# An antibody Fv against a STAS/SEC14 domain protein

The target is a STAS/SEC14 domain-containing protein from Motiliproteus, or possibly one domain of it. Its site spans helices, loops and a stretch of strand.

Target sequence: MAVSLQFEQSNRVIIRVSGELQVDEFARVSDQLVARLDQVLPTEILILLEQFDGWEHSDGWEGQLFSDSFDQHVRRIAIVGDPRWQEQALLFTGQGLRPVEIEFFPTVDEYKARHWLSQGA

Starting Fv: VH: QVQLVESGGGLVKPGGSLRLSCVSSGFTDRGGIDSWVRQAPGGGLEWVANINYNGTKKYYVDSVKGRFTSSRDNTKNSLFLQLNSLRAEDTGIYYCTRANYKSFNWGQGTLVTVSS VL: DVVLTQSPLSLPVILGQPASISCRSSQSYPPFLIKMPINWFQQRPGQSPRRLIYKASNRDSGVPERFSGSGSGTDFTLEISRVEAEDVGIYYCMQIGPHSLTFGQGTKVEIK

In silico complex, binder last:
Amino acid sequence: MAVSLQFEQSNRVIIRVSGELQVDEFARVSDQLVARLDQVLPTEILILLEQFDGWEHSDGWEGQLFSDSFDQHVRRIAIVGDPRWQEQALLFTGQGLRPVEIEFFPTVDEYKARHWLSQGA
Amino acid sequence: QVQLVESGGGLVKPGGSLRLSCVSSGFTDRGGIDSWVRQAPGGGLEWVANINYNGTKKYYVDSVKGRFTSSRDNTKNSLFLQLNSLRAEDTGIYYCTRANYKSFNWGQGTLVTVSS
Amino acid sequence: DVVLTQSPLSLPVILGQPASISCRSSQSYPPFLIKMPINWFQQRPGQSPRRLIYKASNRDSGVPERFSGSGSGTDFTLEISRVEAEDVGIYYCMQIGPHSLTFGQGTKVEIK
Repeated sequence: MAVSLQFEQSNRVIIRVSGELQVDEFARVSDQLVARLDQVLPTEILILLEQFDGWEHSDGWEGQLFSDSFDQHVRRIAIVGDPRWQEQALLFTGQGLRPVEIEFFPTVDEYKARHWLSQGA
Repeated sequence: QVQLVESGGGLVKPGGSLRLSCVSSGFTDRGGIDSWVRQAPGGGLEWVANINYNGTKKYYVDSVKGRFTSSRDNTKNSLFLQLNSLRAEDTGIYYCTRANYKSFNWGQGTLVTVSS
Repeated sequence: DVVLTQSPLSLPVILGQPASISCRSSQSYPPFLIKMPINWFQQRPGQSPRRLIYKASNRDSGVPERFSGSGSGTDFTLEISRVEAEDVGIYYCMQIGPHSLTFGQGTKVEIK
């Protein structure tokens, strides 16, 4: 499975992505997360890009970006991965265009990403 | 409802300085990109600068790098643009904008005139 | 650096007739962002700009149905199905990038 969802603590979601991110995989993970919102109100999302190969070339991405429904609760999103993906990952997640704060960290700095997620709570 | 109000424009000689301010009100979201966009007389819109909500990420168009500095004071709902070493080509109306995925808002603009 | 090229730059129109404005990006977008960065703005004489279209094809709140947007990849179009007198002004396409905004040159729409 190229994309997995894990809940840590009462308020953090971990999304692991490996290889090429497919539209249907992203949609499935988004649906899983939405299905859990009534019980788990995450304020932090940690995205781990592990040997990431980018996004599927598909017309299916229209409307598949991060949903508004998370912006009511999510305070911060940290993205950890190879810096070659930084610009596209920030575009995909909507840095600066959403109320949630979004930051990118190189893979070696995962500990900084985790620390940053918990600050200002 | 939501509002952005610019001030601080005026007439200044080449090489001079001005400080522009933008006061926001009515916004309930804390995220977004705040930008300065200018328009020369009879000309088009030109992006000048971006600043994120906490002021830690700032970007400038190449023609103003080293001369213009953006900053903000969130306790006063204020965005600032310090204009130094002004040139005739910096003349125009300076707009403050706030963009997020829901909306894109503009202020009324403040006129900067750089003339000897 | 992305460049947005609008065509035409000056567009004389006849009341009640359709009008069309093109915007071409100098580079294609990533697979997930084919339509998302393109916005269209209207600036009436003496006023601040206002957004008409976002995500290439979505009308903003309060925008009349006669305005529509289309396109993907590098080529985008704003259409006015029937021009009204209040549509006089300058129209800009704009792209939101990771660090900047990019505007087209503008298209001046005037009634013949």

Numbering runs sequentially along each chain, without an antibody numbering scheme. Every structure and binding outcome here is computed rather than measured.

In the starting model, the heavy chain meets target loop residues Gly96, Leu97 and Arg98, while heavy Asn54 and Lys57 pair with target Glu101 and Glu103. Light CDR-L1 covers a hydrophobic patch of target Trp55, Trp61, Leu65, Leu91 and Phe92, bordered by Glu62 and Glu87.

## Around target Leu97 and Glu87

Round 1 evaluates heavy N100T/Y101I with light I96L. This binder is predicted to bind more strongly than the start and becomes the running best. Heavy Ile101 keeps the tyrosine's backbone hydrogen bond to target Leu97 but loses its packing on Leu97 and Arg98, and heavy Thr100 only grazes Leu97. Light Leu96 still packs against Leu97, now joined by heavy Ile33. The leucine may sit better among these aliphatic groups, though no mutation can be credited alone.

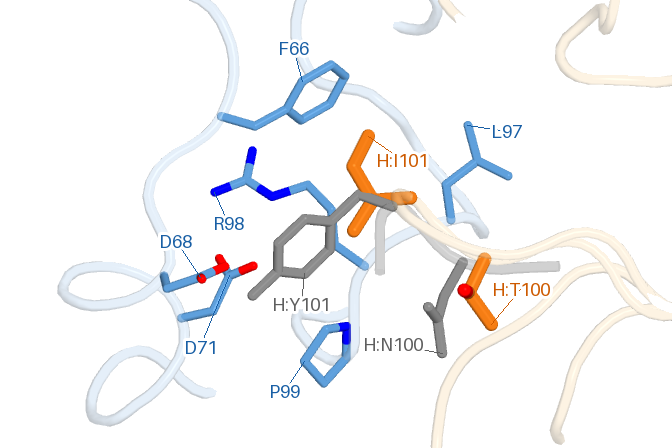
Heavy N100T/Y101I near target Leu97, Arg98 and Pro99, with old side chains gray, new ones orange and target residues blue. Only one of the repeated predictions is pictured each time, with dashes for its possible hydrogen bonds; a bond that most other predictions lack is treated as absent in the text.

In round 2, per the model, light Y29F/L33I probably leaves recognition intact, and the running best stands. Without the hydroxyl, light Phe29 cannot hydrogen-bond to target Glu87, but its ring still lies on Glu87, Gln88 and Leu91. Light Gln27 picks up a bond to Glu87, perhaps compensating. Light Ile33 keeps the leucine's packing except on target Phe92.

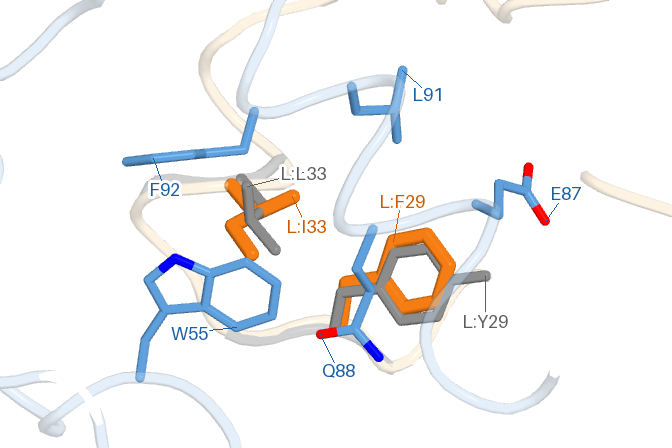
Light Y29F/L33I with target Trp55, Glu87, Gln88, Leu91 and Phe92.

Predicted binding after heavy A99L/I101L in round 3: tentatively unchanged, so neither is kept. Both leucines, in CDR-H3, add packing on target Leu97, and heavy Leu101 also reaches Arg98. Meanwhile light Tyr29 stops packing on target Glu87 and light Pro98 leaves target Leu90, so gains and losses may cancel.

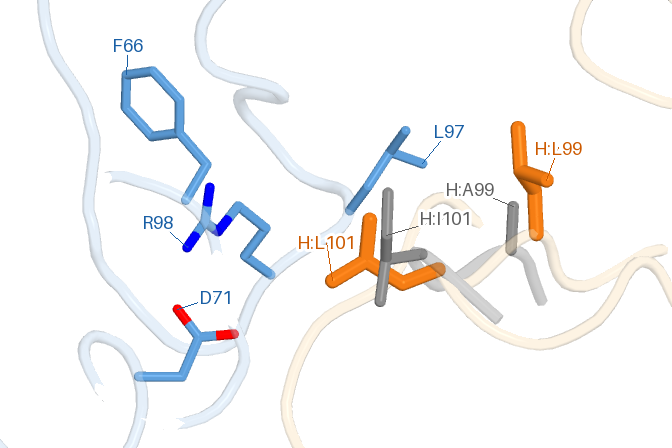
Heavy A99L/I101L near target Phe66, Leu97 and Arg98.

Round 4 evaluates light Y29F/M36L. This binder is predicted to bind far more weakly than the running best and is dropped. Light Phe29 holds none of the tyrosine's contacts, and light Leu36 loses the methionine's packing on target Leu65. Since Phe29 stays seated in round 2, the missing hydroxyl alone seems insufficient; the combination may unsettle CDR-L1.

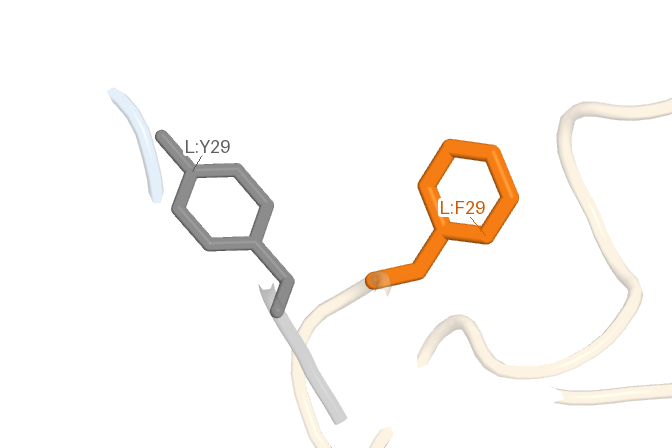
Light Y29F, with the old binder laid onto the new pose and no target residue near enough to draw.

## CDR-L3 and its neighboring loops

In round 5, per the model, light I34L/G97K probably enhances recognition, and both mutations carry forward. Light residue 34 makes no lasting target contact before or after. Light Lys97 replaces a noncontacting glycine and forms a salt bridge with target Glu87, to which light His99 now hydrogen-bonds. A heavy Lys102 salt bridge to target Asp68 disappears. Charge pairing at Glu87 is the likeliest benefit, although it is not isolated.

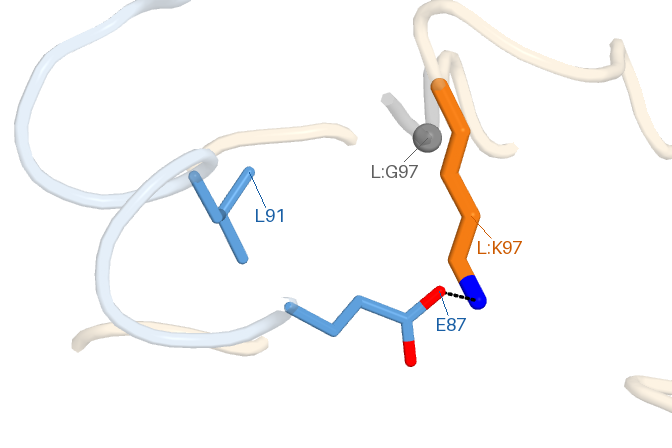
Light G97K with target Glu87 and Leu91.

Predicted binding after heavy G31Q with light P98K in round 6: tentatively much reduced, so both are discarded. Heavy Gln31 packs on target Pro99, which the glycine only brushed, while light Lys98 loses the proline's packing on target Gln95. The pose moves, breaking the backbone bond from heavy Ile101 to target Leu97 and pulling light Leu33 and Pro37 off target Leu91. Either longer side chain could be responsible.

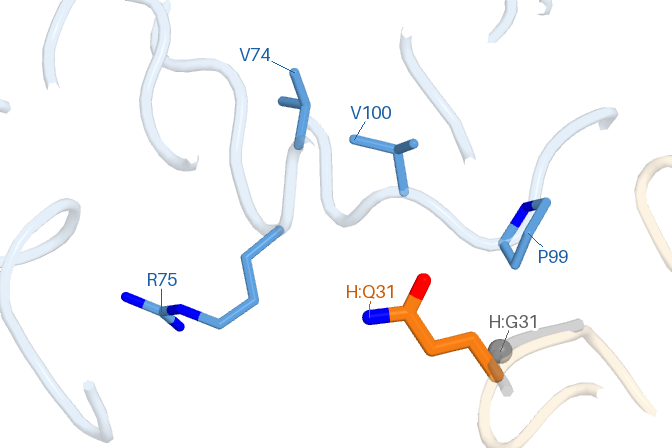
Heavy G31Q near target Val74, Arg75, Pro99 and Val100, with the old binder laid onto the new pose.

Round 7 evaluates heavy I101Y with light Y29F/P98Q. This binder is expected to bind about as strongly as the running best, which stays. Heavy Tyr101 adds a hydrogen bond to target Asp68 and packing on Pro99. Light Gln98 packs on target Gln95 and Gly96, so proline appears dispensable there. Light Phe29 keeps the ring contacts, but target Glu87 loses its bonds from light residues 29 and 99, gaining one from light Gln27.

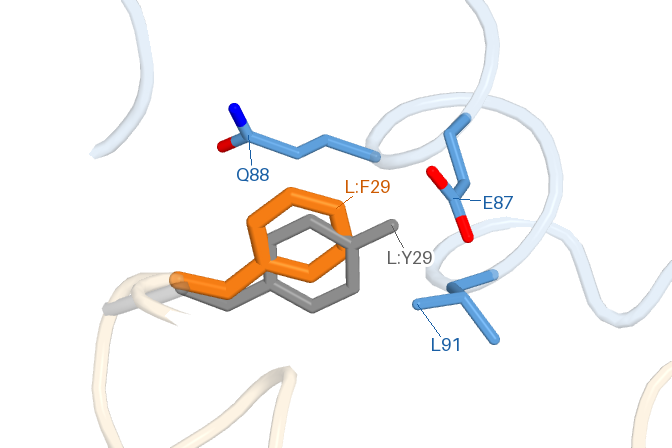
Light Y29F with target Glu87, Gln88 and Leu91.

## CDR-L1 and the hydrophobic patch

In round 8, per the model, light P37L probably enhances recognition, giving a new running best. Like the proline, the leucine packs on target Leu91. Elsewhere the heavy Ile101 backbone bond is lost, as is packing on target Trp55 by light Leu33 and on target Gln95 by light Pro98. These contacts do not explain the gain; leucine may fit better or free the loop's backbone.

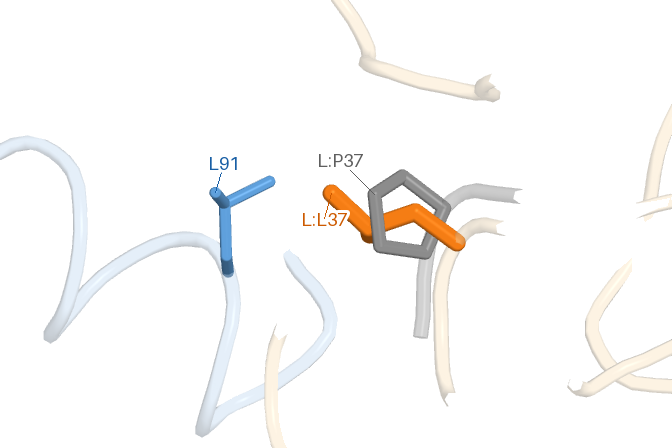
Light P37L beside target Leu91.

Predicted binding after light M36L/H99S in round 9: tentatively unchanged, and neither is adopted. Light Leu36 packs on target Leu65 and Phe66, where the methionine now makes only glancing contacts. Light Ser99 loses the histidine's bond to target Glu87, and heavy Ile101 leaves target Leu97, possibly offsetting that gain. Leucine at light 36 thus appears tolerable here, unlike in round 4's combination.

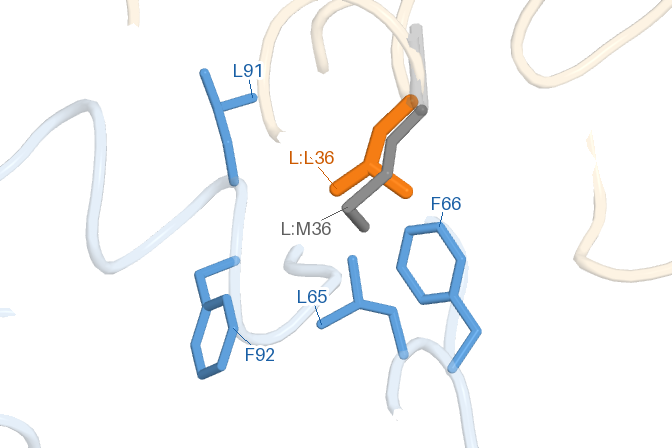
Light M36L with target Leu65, Phe66, Leu91 and Phe92.

Round 10 evaluates light F32P. This binder is predicted to bind more weakly than the running best and is set aside. The proline still meets target Trp55, Trp61 and Phe92, and neighboring light residues add contacts, although light Tyr29 leaves target Gln88. A small ring presumably fills this aromatic cluster less well than phenylalanine, and may also constrain the loop.

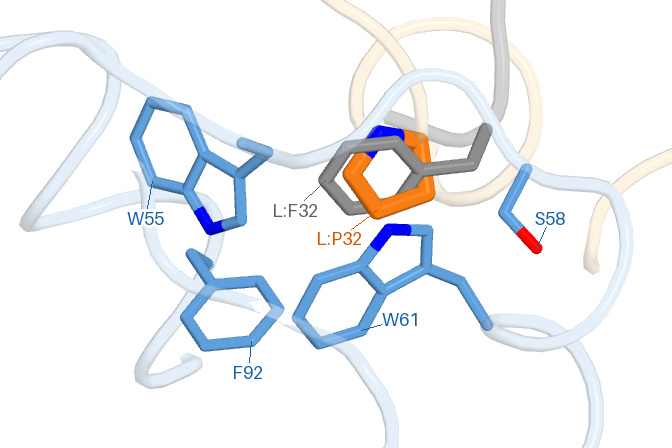
Light F32P among target Trp55, Ser58, Trp61 and Phe92.

In round 11, per the model, light L33K probably impairs recognition severely, and it is not kept. The leucine packs on target Gln88, Leu91 and Phe92, whereas the lysine finds no stable partner and the binder shifts position. With isoleucine tolerated in round 2, the likely problem is the cost of burying a charge against hydrophobic side chains.

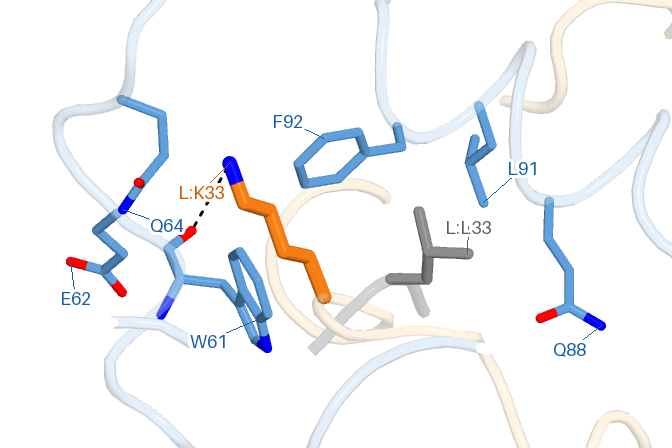
Light L33K near target Trp61, Glu62, Gln88, Leu91 and Phe92.

## CDR-H1 and the target Gly96 loop

Predicted binding after heavy G32N with light K55F/H99K in round 12: tentatively reduced, so the running best stays. Heavy Asn32 retains the glycine's backbone bond to target Gly96. Light Phe55 packs on target Phe66, where the lysine only skimmed Leu65. Light Lys99 loses the bond to target Glu87, heavy Asn54 releases target Glu101, and heavy Ile101 leaves target Leu97. The Glu87 and Leu97 losses also occur in round 9, making the Glu101 bond a plausible suspect.

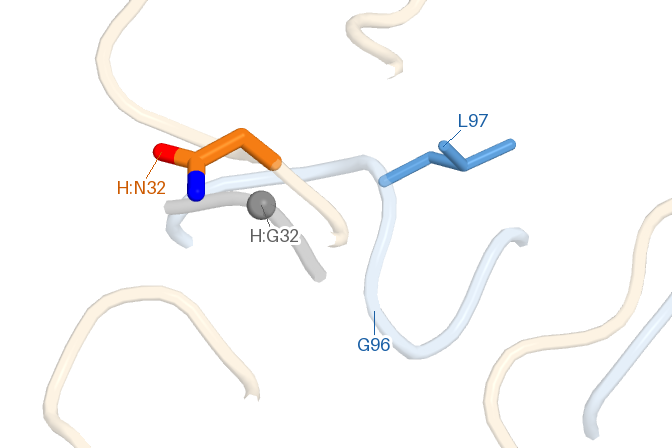
Heavy G32N beside target Gly96 and Leu97.

Round 13 evaluates heavy G31T/I33N. This binder is expected to bind more weakly than the running best and is dropped. Heavy Thr31, like glycine, makes only faint contact. Heavy Asn33 takes over the backbone bond to target Gly96 from heavy Gly32 but loses the isoleucine's packing on Gly96 and Leu97. The light Lys97 salt bridge also breaks. A polar amide probably covers target Leu97 poorly, though the threonine may contribute.

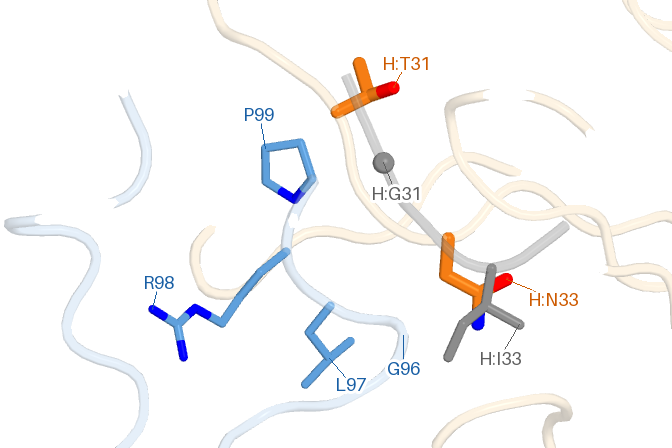
Heavy G31T/I33N with target Gly96, Leu97, Arg98 and Pro99.

In round 14, per the model, heavy R30I/G32H with light Y29T probably impairs recognition greatly, and all are discarded. Heavy Ile30 packs on target Pro99, which the arginine only grazed, and heavy His32 keeps the backbone bond. Light Thr29, likely too short, loses all the tyrosine's contacts. As in round 12, replacing heavy Gly32 accompanies loss of the bond between heavy Asn54 and target Glu101, so both chains may contribute.

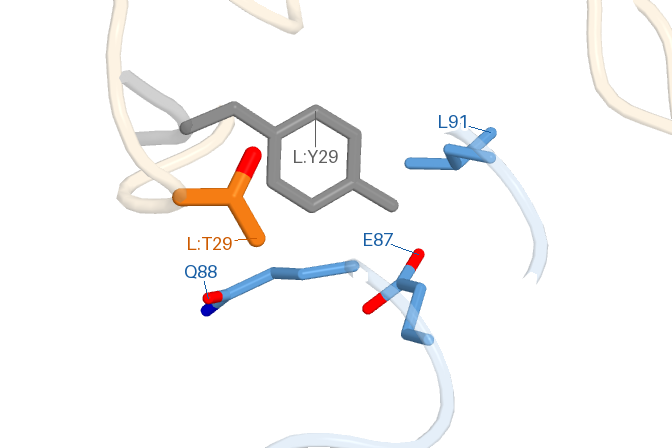
Light Y29T with target Glu87, Gln88 and Leu91.

## What the target wants

The overall best comes from round 8 and carries heavy N100T/Y101I with light I34L/P37L/I96L/G97K. It is predicted to bind far better than the start, with a confidently modelled interface.

Final Fv: VH: QVQLVESGGGLVKPGGSLRLSCVSSGFTDRGGIDSWVRQAPGGGLEWVANINYNGTKKYYVDSVKGRFTSSRDNTKNSLFLQLNSLRAEDTGIYYCTRATIKSFNWGQGTLVTVSS VL: DVVLTQSPLSLPVILGQPASISCRSSQSYPPFLLKMLINWFQQRPGQSPRRLIYKASNRDSGVPERFSGSGSGTDFTLEISRVEAEDVGIYYCMQLKPHSLTFGQGTKVEIK

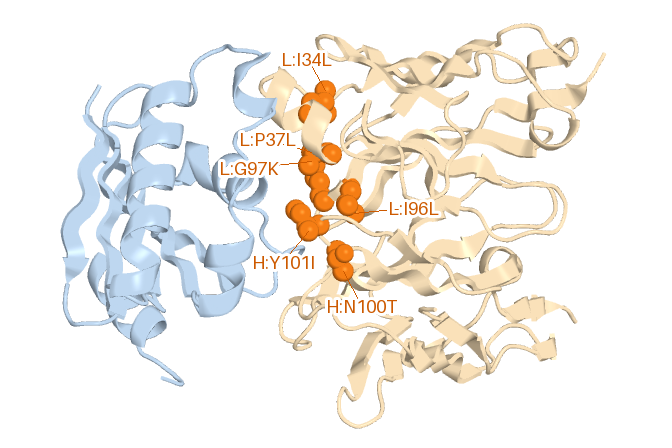
The final complex, with the target pale blue, the binder pale orange and side chains that differ from the start as orange spheres.

On the target's hydrophobic patch, the predictions favor phenylalanine at light 32 against Trp55, Trp61 and Phe92, an aliphatic residue at light 33, and leucine at light 37 against Leu91. They favor an aromatic ring at light 29 along target Glu87, Gln88 and Leu91, and nonpolar cover for target Leu97 from heavy 33, heavy 101 and light 96.

The best models also pair the surrounding acids: light Lys97 with target Glu87, light Lys35 with Glu62, heavy Asn54 with Glu101 and heavy Lys57 with Glu103. The last three binder positions are never varied.

The predictions argue most directly against lysine at light 33 and proline at light 32. Less certainly, because these changes come in combinations, they disfavor a small residue at light 29, a polar one at heavy 33, lysine at light 98, and replacing heavy Gly31 or Gly32. Substitutions tolerated in separate designs can still be costly together, as light Y29F/M36L suggests.